# Shaping a nanobody against a rhodanese domain

The target is a rhodanese domain-containing protein from the PVC group of bacteria, and the binder is a nanobody.

Target sequence: MIDPSWEVDVPSVMEMKSVRMIDIRTADEVAFAPLAGEHEHIPMDRLLNEPEAIHPDEVTILVCAAGIRSGMATEWFRKQGVDSVYSLIGGQPVWNQIYTMN

Starting nanobody: DVQLVESGGGLVQPGGSLRLSCAASESSISGYVMAWYRQGPGEQRELVAVITIKGDPLYADSVKGRFTISRDNAKNMVYLLMSNLRPEDTAVYYCNRIEHEPWGQGTQVTVSS

Predicted structure:
Amino acid sequence: MIDPSWEVDVPSVMEMKSVRMIDIRTADEVAFAPLAGEHEHIPMDRLLNEPEAIHPDEVTILVCAAGIRSGMATEWFRKQGVDSVYSLIGGQPVWNQIYTMN
Amino acid sequence: DVQLVESGGGLVQPGGSLRLSCAASESSISGYVMAWYRQGPGEQRELVAVITIKGDPLYADSVKGRFTISRDNAKNMVYLLMSNLRPEDTAVYYCNRIEHEPWGQGTQVTVSS
């Protein structure tokens, strides 16, 4: 289990004023079930190969389908000293469900 | 394109160890993030471990501290060393480029007392 302080739930993210959202799912997953709201799409493969896409001065939320991939990536960045990265609990489906209620 | 064959599975008692191998051919794996996945009976395939091009390992929480992923680019191989195996580790294990199709046959790991 990754450090719980590196995870964030959907309501907490929605209360943040300045946050970068990155969908790390595959292109096929995004096409089938697009992430709601403003975000960037960087598949996990590309993110792991181009880690400089994450800037340490920006609060960044990684989103996948269930939180497993985003948790693994968040831990990897945290071990490298990038303390601004969080994994979204519940992934894209929970985000979309709550986003569309608001 | 890269062709991948998994091997090394088998029947093992709880607490035991296995080493899975992934032999690649047709193309080198050196330019790709490689991963192990597993699929238990009636379950969806899940990501277990990832190894970056530079050799940094990433693990799902369920296997952290028990599994070790490694790669040998010169031999075109990826490995998964599984220790302290539990019945819930029972699954078909697949090796692939991360989130890429198609899937190989996999190798069956069965952990039973």
């Amino acid at each position: 289990m990754i450090d719980p302080s590196w995870e964030v739930d959907v309501p907490s993210v929605m209360e943040m004023k300045s946050v970068r959202m990155i969908d790390i799912r595959t292109a096929d997953e995004v096409a089938f079930a697009p992430l709601a709201g403003e975000h960037e799409h960087i598949p996990m493969d590309r993110l792991l190969n181009e880690p400089e896409a994450i800037h340490p001065d920006e609060v960044t939320i990684l989103v996948c389908a269930a939180g497993i991939r985003s948790g693994m990536a968040t831990e990897w960045f945290r071990k490298q000293g990038v303390d601004s990265v969080y994994s979204l609990i519940g992934g894209q489906p929970v985000w979309n469900q709550i986003y569309t209620m608001n | 394109d890269v062709q991948l064959v998994e091997s090394g599975g088998g029947l093992v008692q709880p607490g035991g160890s296995l080493r899975l191998s992934c032999a690649a051919s047709e193309s080198s794996i050196s330019g790709y993030v490689m991963a192990w996945y597993r699929q238990g009976p009636g379950e969806q395939r899940e990501l277990v471990a990832v190894i970056t091009i530079k050799g940094d390992p990433l693990y799902a929480d369920s296997v952290k501290g028990r599994f070790t992923i490694s790669r040998d680019n010169a031999k075109n191989m990826v490995y998964l060393l599984m220790s302290n195996l539990r019945p819930e580790d029972t699954a078909v294990y697949y090796c692939n480029r991360i989130e890429h199709e198609p899937w190989g046959q996999g190798t069956q790991v069965t952990v039973s007392s």

Residues are numbered sequentially along each chain, not by an antibody scheme. All structures and outcomes here are computed predictions, and none has been measured.

In the starting design, the nanobody's CDR2 and nearby framework rest against the target's helical residues L48, M72 and W76. Framework D61 reaches the target's N-terminus, and framework K64 forms a salt bridge with target E75. CDR3 meets the target's T26, M44, D45 and R69.

Each design is compared with the parent, the best design so far. Mutations always refer to the nanobody.

## The contacts at target W76 and R69

The first mutation is D56F, in CDR2, where the aspartate hydrogen-bonds to target W76. It is predicted to be severely damaging, and no reliable complex emerges. Phenylalanine cannot accept that hydrogen bond and is much bulkier, either of which could be responsible.

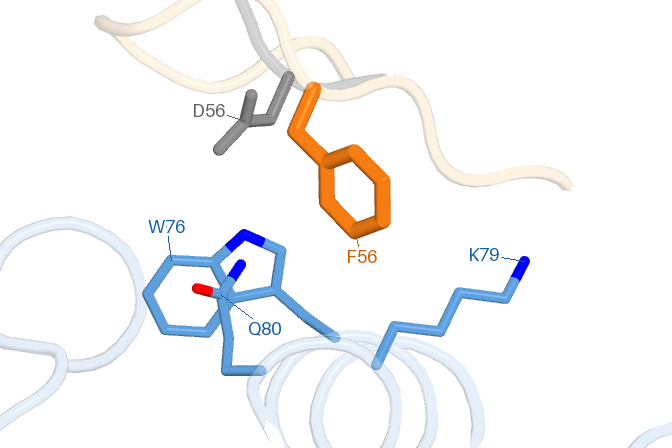
D56F beside target W76, K79 and Q80, with the old side chain in gray, the new one in orange and target residues in blue. Only one of the repeated predictions is pictured each time, with dashes for its possible hydrogen bonds; the text counts only contacts that most of the models share.

In CDR3, E99D shortens a glutamate that touches target T26 and forms a salt bridge with R69, while lying near the target's negatively charged E29. The design ranks higher and becomes the parent. Aspartate keeps the T26 contact and the salt bridge but is no longer close to E29, so it probably retains the attraction with less repulsion.

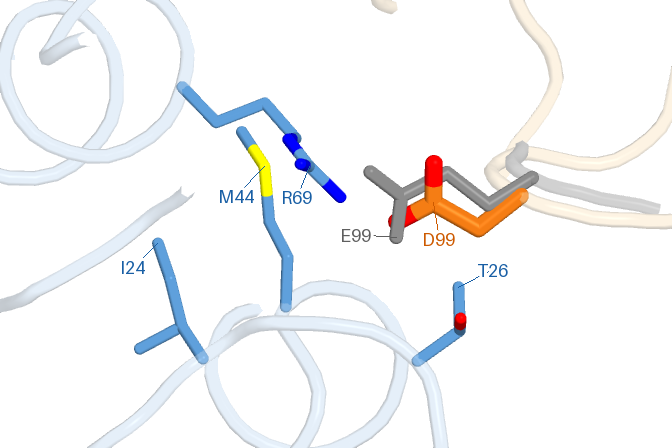
E99D with target I24, T26, M44 and R69.

D56R reverses the charge of an aspartate that, in this parent, only grazes target W76. The design ranks far lower, with no trustworthy binding mode. So light a contact does not explain the loss, though a long, positive side chain may fit poorly near target K79.

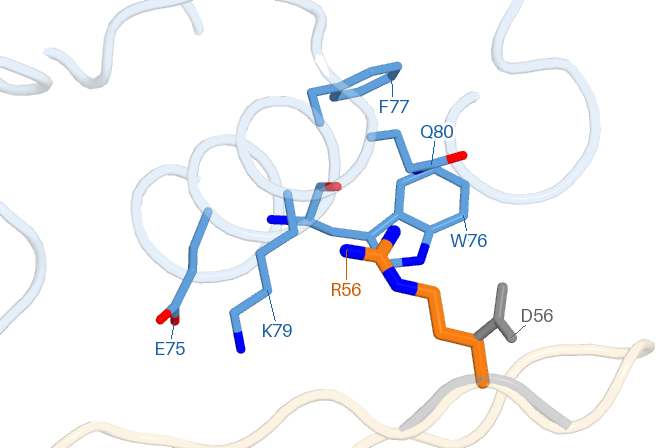
D56R overlaid on the parent's pose, with target E75, W76, F77, K79 and Q80.

## CDR2 along the target's helices

I53S replaces an isoleucine that leans against target N49. This mutation is predicted to be advantageous and is carried forward with E99D. Serine hydrogen-bonds to N49, as does the backbone of nanobody G31. The nanobody's V33 gains contact with target D45 and its D56 settles against W76, although its D61 loses a hydrogen bond to the backbone of target I2. A small polar residue seems to suit the amide of N49 and may let the neighboring loop approach.

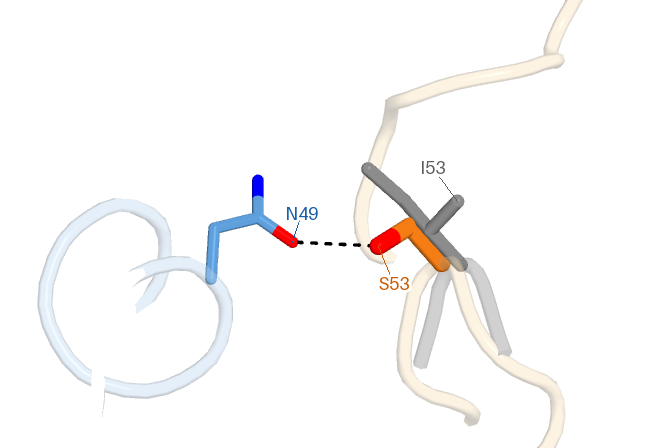
I53S next to target N49.

Y59L changes a tyrosine that just brushes target M72. The ranking is essentially unchanged, and the parent stays. Leucine makes equally faint contact, suggesting that this side chain contributes little to the interface.

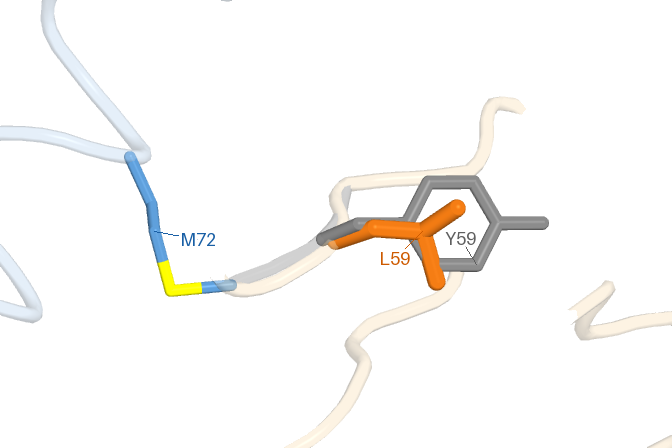
Y59L near target M72.

Next door, L58V trims a leucine nestled among target L48, M72 and W76. This design ranks lower. Valine still touches M72 and W76 but no longer reaches L48. Nanobody V33 also loses contact with target D45, while nanobody R97 gains a salt bridge to it. The new charge pair apparently cannot make up for a less well filled hydrophobic patch.

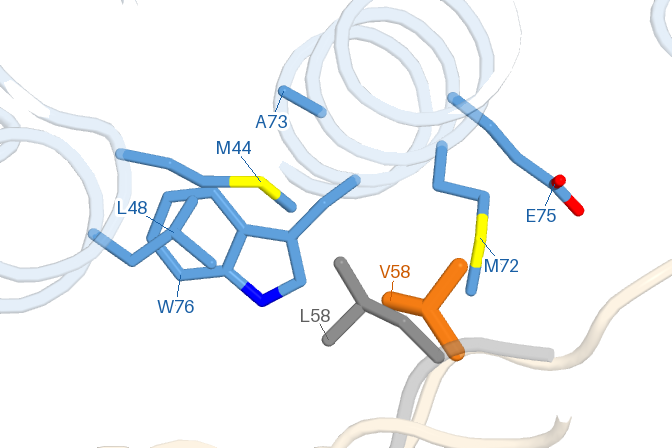
L58V among target M44, L48, M72, A73, E75 and W76.

D56I alters an aspartate that now both lies against target W76 and hydrogen-bonds to it. The prediction is heavy damage, with no dependable placement of the nanobody. Since aromatic, basic and aliphatic replacements all fare badly, the position probably needs a small, polar or acidic side chain.

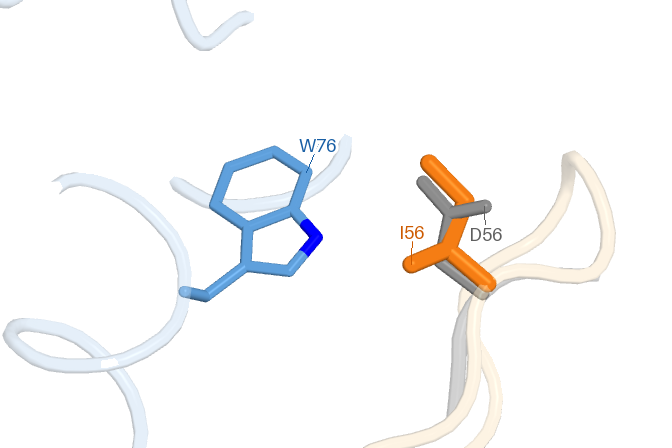
D56I beside target W76.

## Around target M44, D45, L48 and N49

In CDR1, V33I enlarges a valine that contacts target D45 and L48. It is predicted to be tolerated, without a gain, and is not kept. Isoleucine additionally reaches N49, and nanobody L58 picks up target E75. However, nanobody T52 loses target L48 and nanobody I98 loses target M44, so the changes plausibly cancel.

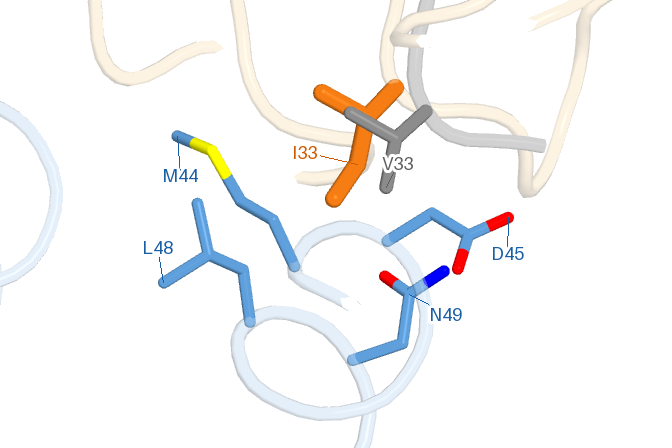
V33I with target M44, D45, L48 and N49.

I98L moves the branch point of a CDR3 side chain that rests on target M44 and D45. The result ranks higher, and the mutation joins E99D and I53S in the parent. Leucine touches the same residues, so the contacts do not explain the gain. Its shape may simply fit the surface better.

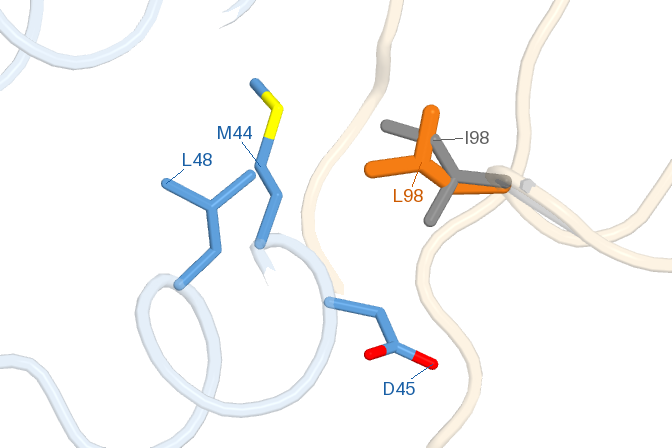
I98L against target M44, D45 and L48.

L58R puts a charge in place of the CDR2 leucine lying among target L48, M72 and W76. It ranks far below the parent and yields no credible complex. Burying arginine among nonpolar side chains is likely to be costly. Together with the valine result, this suggests that both length and hydrophobicity matter here.

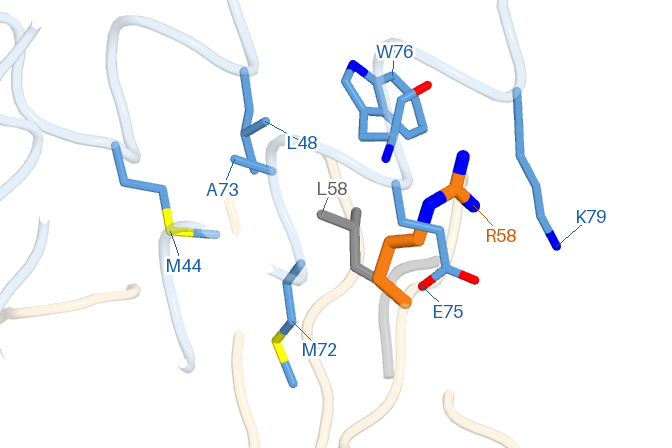
L58R with target M44, L48, M72, A73, E75, W76 and K79.

S53I restores the original isoleucine where serine hydrogen-bonds to target N49. The reversal is predicted to be damaging. Isoleucine touches N49 without hydrogen-bonding, and the bond from the nanobody's G31 backbone disappears too. Nanobody V33 loses target L48, and nanobody D61 sits near the like charge of target E75. Serine is thus favored with either residue at position 98, probably because it supports the hydrogen bonding around N49.

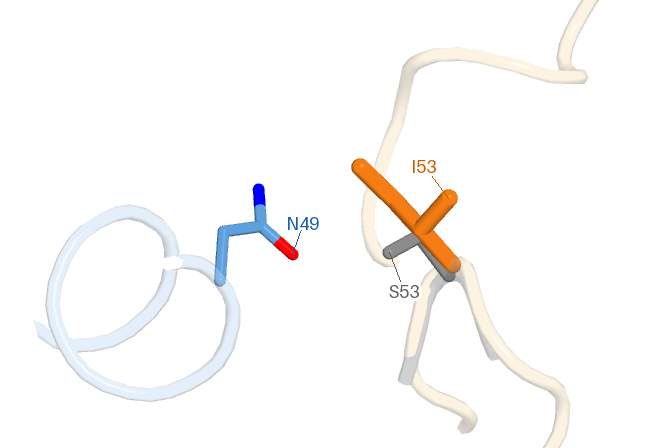
S53I next to target N49.

L98G removes the CDR3 side chain that covers target M44 and D45. The ranking falls sharply, and the model finds no convincing way to dock the nanobody. Glycine presumably leaves a gap and may also loosen the loop.

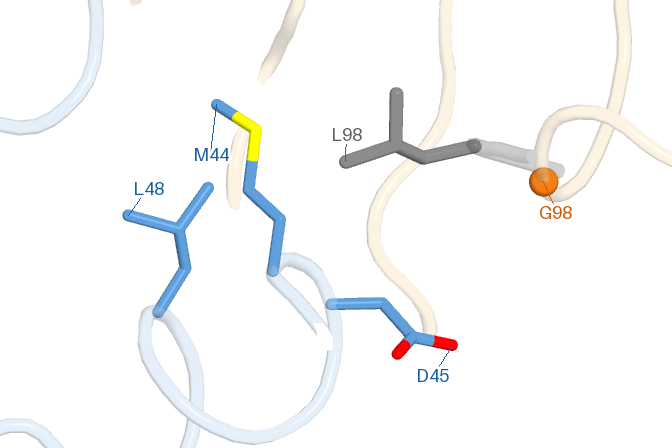
L98G overlaid on the parent's pose, with target M44, D45 and L48.

## The rim of the interface

G31N adds a side chain to a CDR1 glycine whose backbone hydrogen-bonds to target N49. The mutation is predicted to be neutral and is not adopted. The same bond persists, as is reasonable for a contact that needs no side chain.

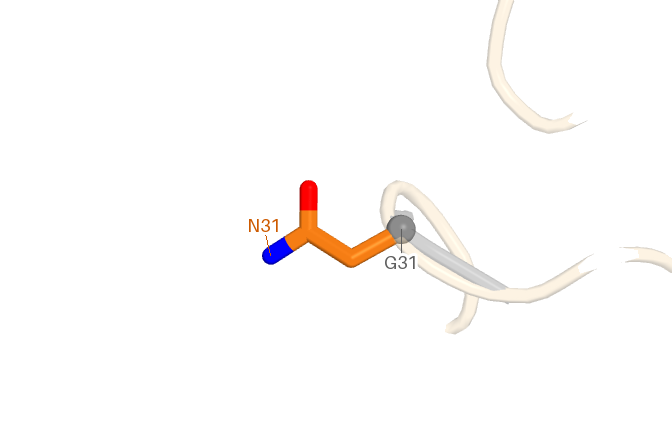
G31N, with no target residue close enough to be drawn.

Y59L returns, now in the parent carrying I98L, where the tyrosine still only skims target M72. Again the design ranks about level, and tyrosine stays. Leucine lightly touches M72 and E75, apparently too little to matter.

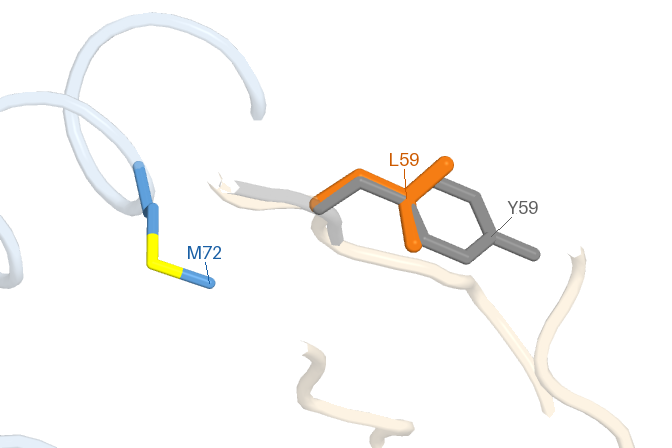
Y59L near target M72 in the later parent.

## CDR1 and CDR3 beside target D45

V33T swaps a methyl group for a hydroxyl on the valine that contacts target D45 and L48. This is predicted to be strongly damaging. Threonine hydrogen-bonds to D45 but gives up L48. The bond from nanobody G31 to target N49 is lost, as are the T52 contact and D56 hydrogen bond with target W76. Since isoleucine is tolerated, nonpolar contact with L48 seems to help seat the binder, and the new hydrogen bond is a poor trade.

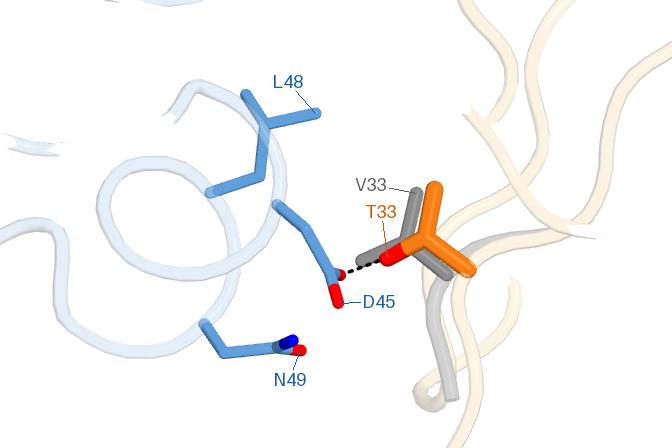
V33T with target D45, L48 and N49.

G31Q tries a longer amide at the glycine whose backbone bonds to target N49. The design ranks alongside the parent, which is retained. The backbone bond survives once more, and the side chain probably points clear of the target.

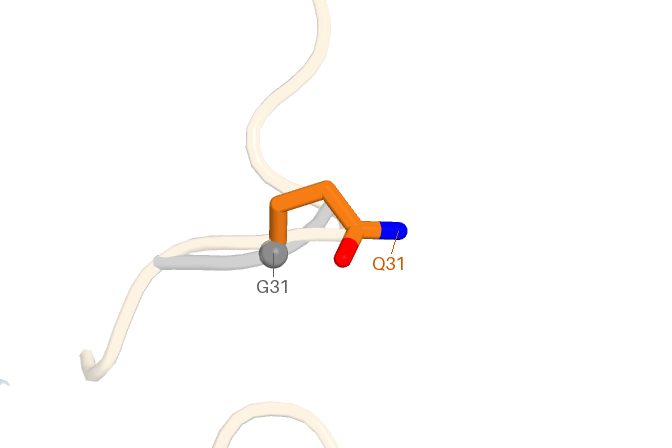
G31Q, with no target residue near enough to show.

L98H places a polar ring where leucine meets target M44 and D45. It ranks much lower. Histidine touches both residues, but nanobody E101 now lies near the like-charged target D28, and nanobody D56 no longer rests against W76. The ring may fit less well than an aliphatic side chain and shift the binder.

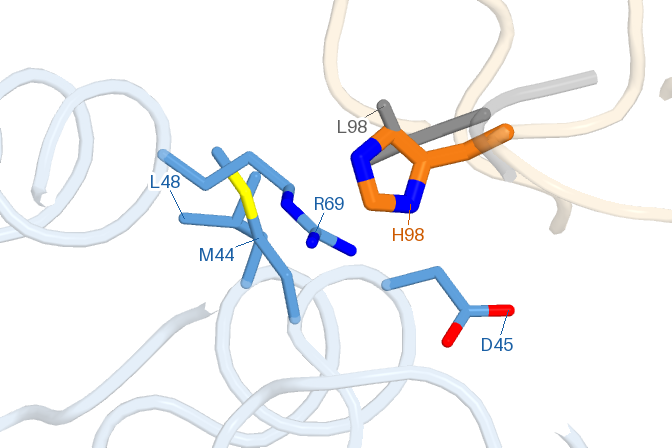
L98H with target M44, D45, L48 and R69.

## What the target wants

The best design carries I53S, I98L and E99D. It ranks far higher than the starting nanobody, and its interface is predicted with confidence.

Final nanobody: DVQLVESGGGLVQPGGSLRLSCAASESSISGYVMAWYRQGPGEQRELVAVITSKGDPLYADSVKGRFTISRDNAKNMVYLLMSNLRPEDTAVYYCNRLDHEPWGQGTQVTVSS

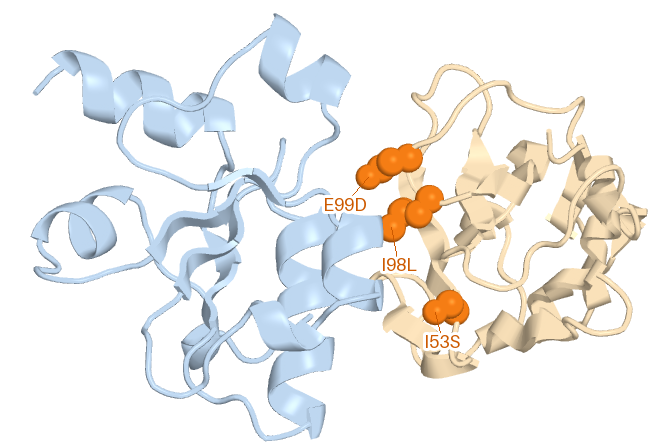
The final complex, with the target in pale blue, the nanobody in pale orange and the side chains that differ from the start as orange spheres.

The predictions favor a hydrophobic center with polar contacts around it. On the nanobody, leucine at 58 spans target L48, M72 and W76, valine or isoleucine at 33 meets D45 and L48, and leucine at 98 covers M44 and D45. Around these, the preferred residues are serine at 53 for target N49, aspartate at 56 for W76, and aspartate at 99 for R69, where the shorter acid stays clear of E29.

Nanobody L47, V50, T52, D61 and K64 also contact the target, but their preferences are untested. Positions 31 and 59 accept the substitutions tried without benefit.

The predictions argue against shortening or charging L58, making V33 polar, putting glycine or histidine at 98, returning to isoleucine at 53, or replacing D56 with a hydrophobic or positive residue. Here, a new hydrogen bond or salt bridge is not predicted to pay off when it comes at the cost of nonpolar contact with target L48.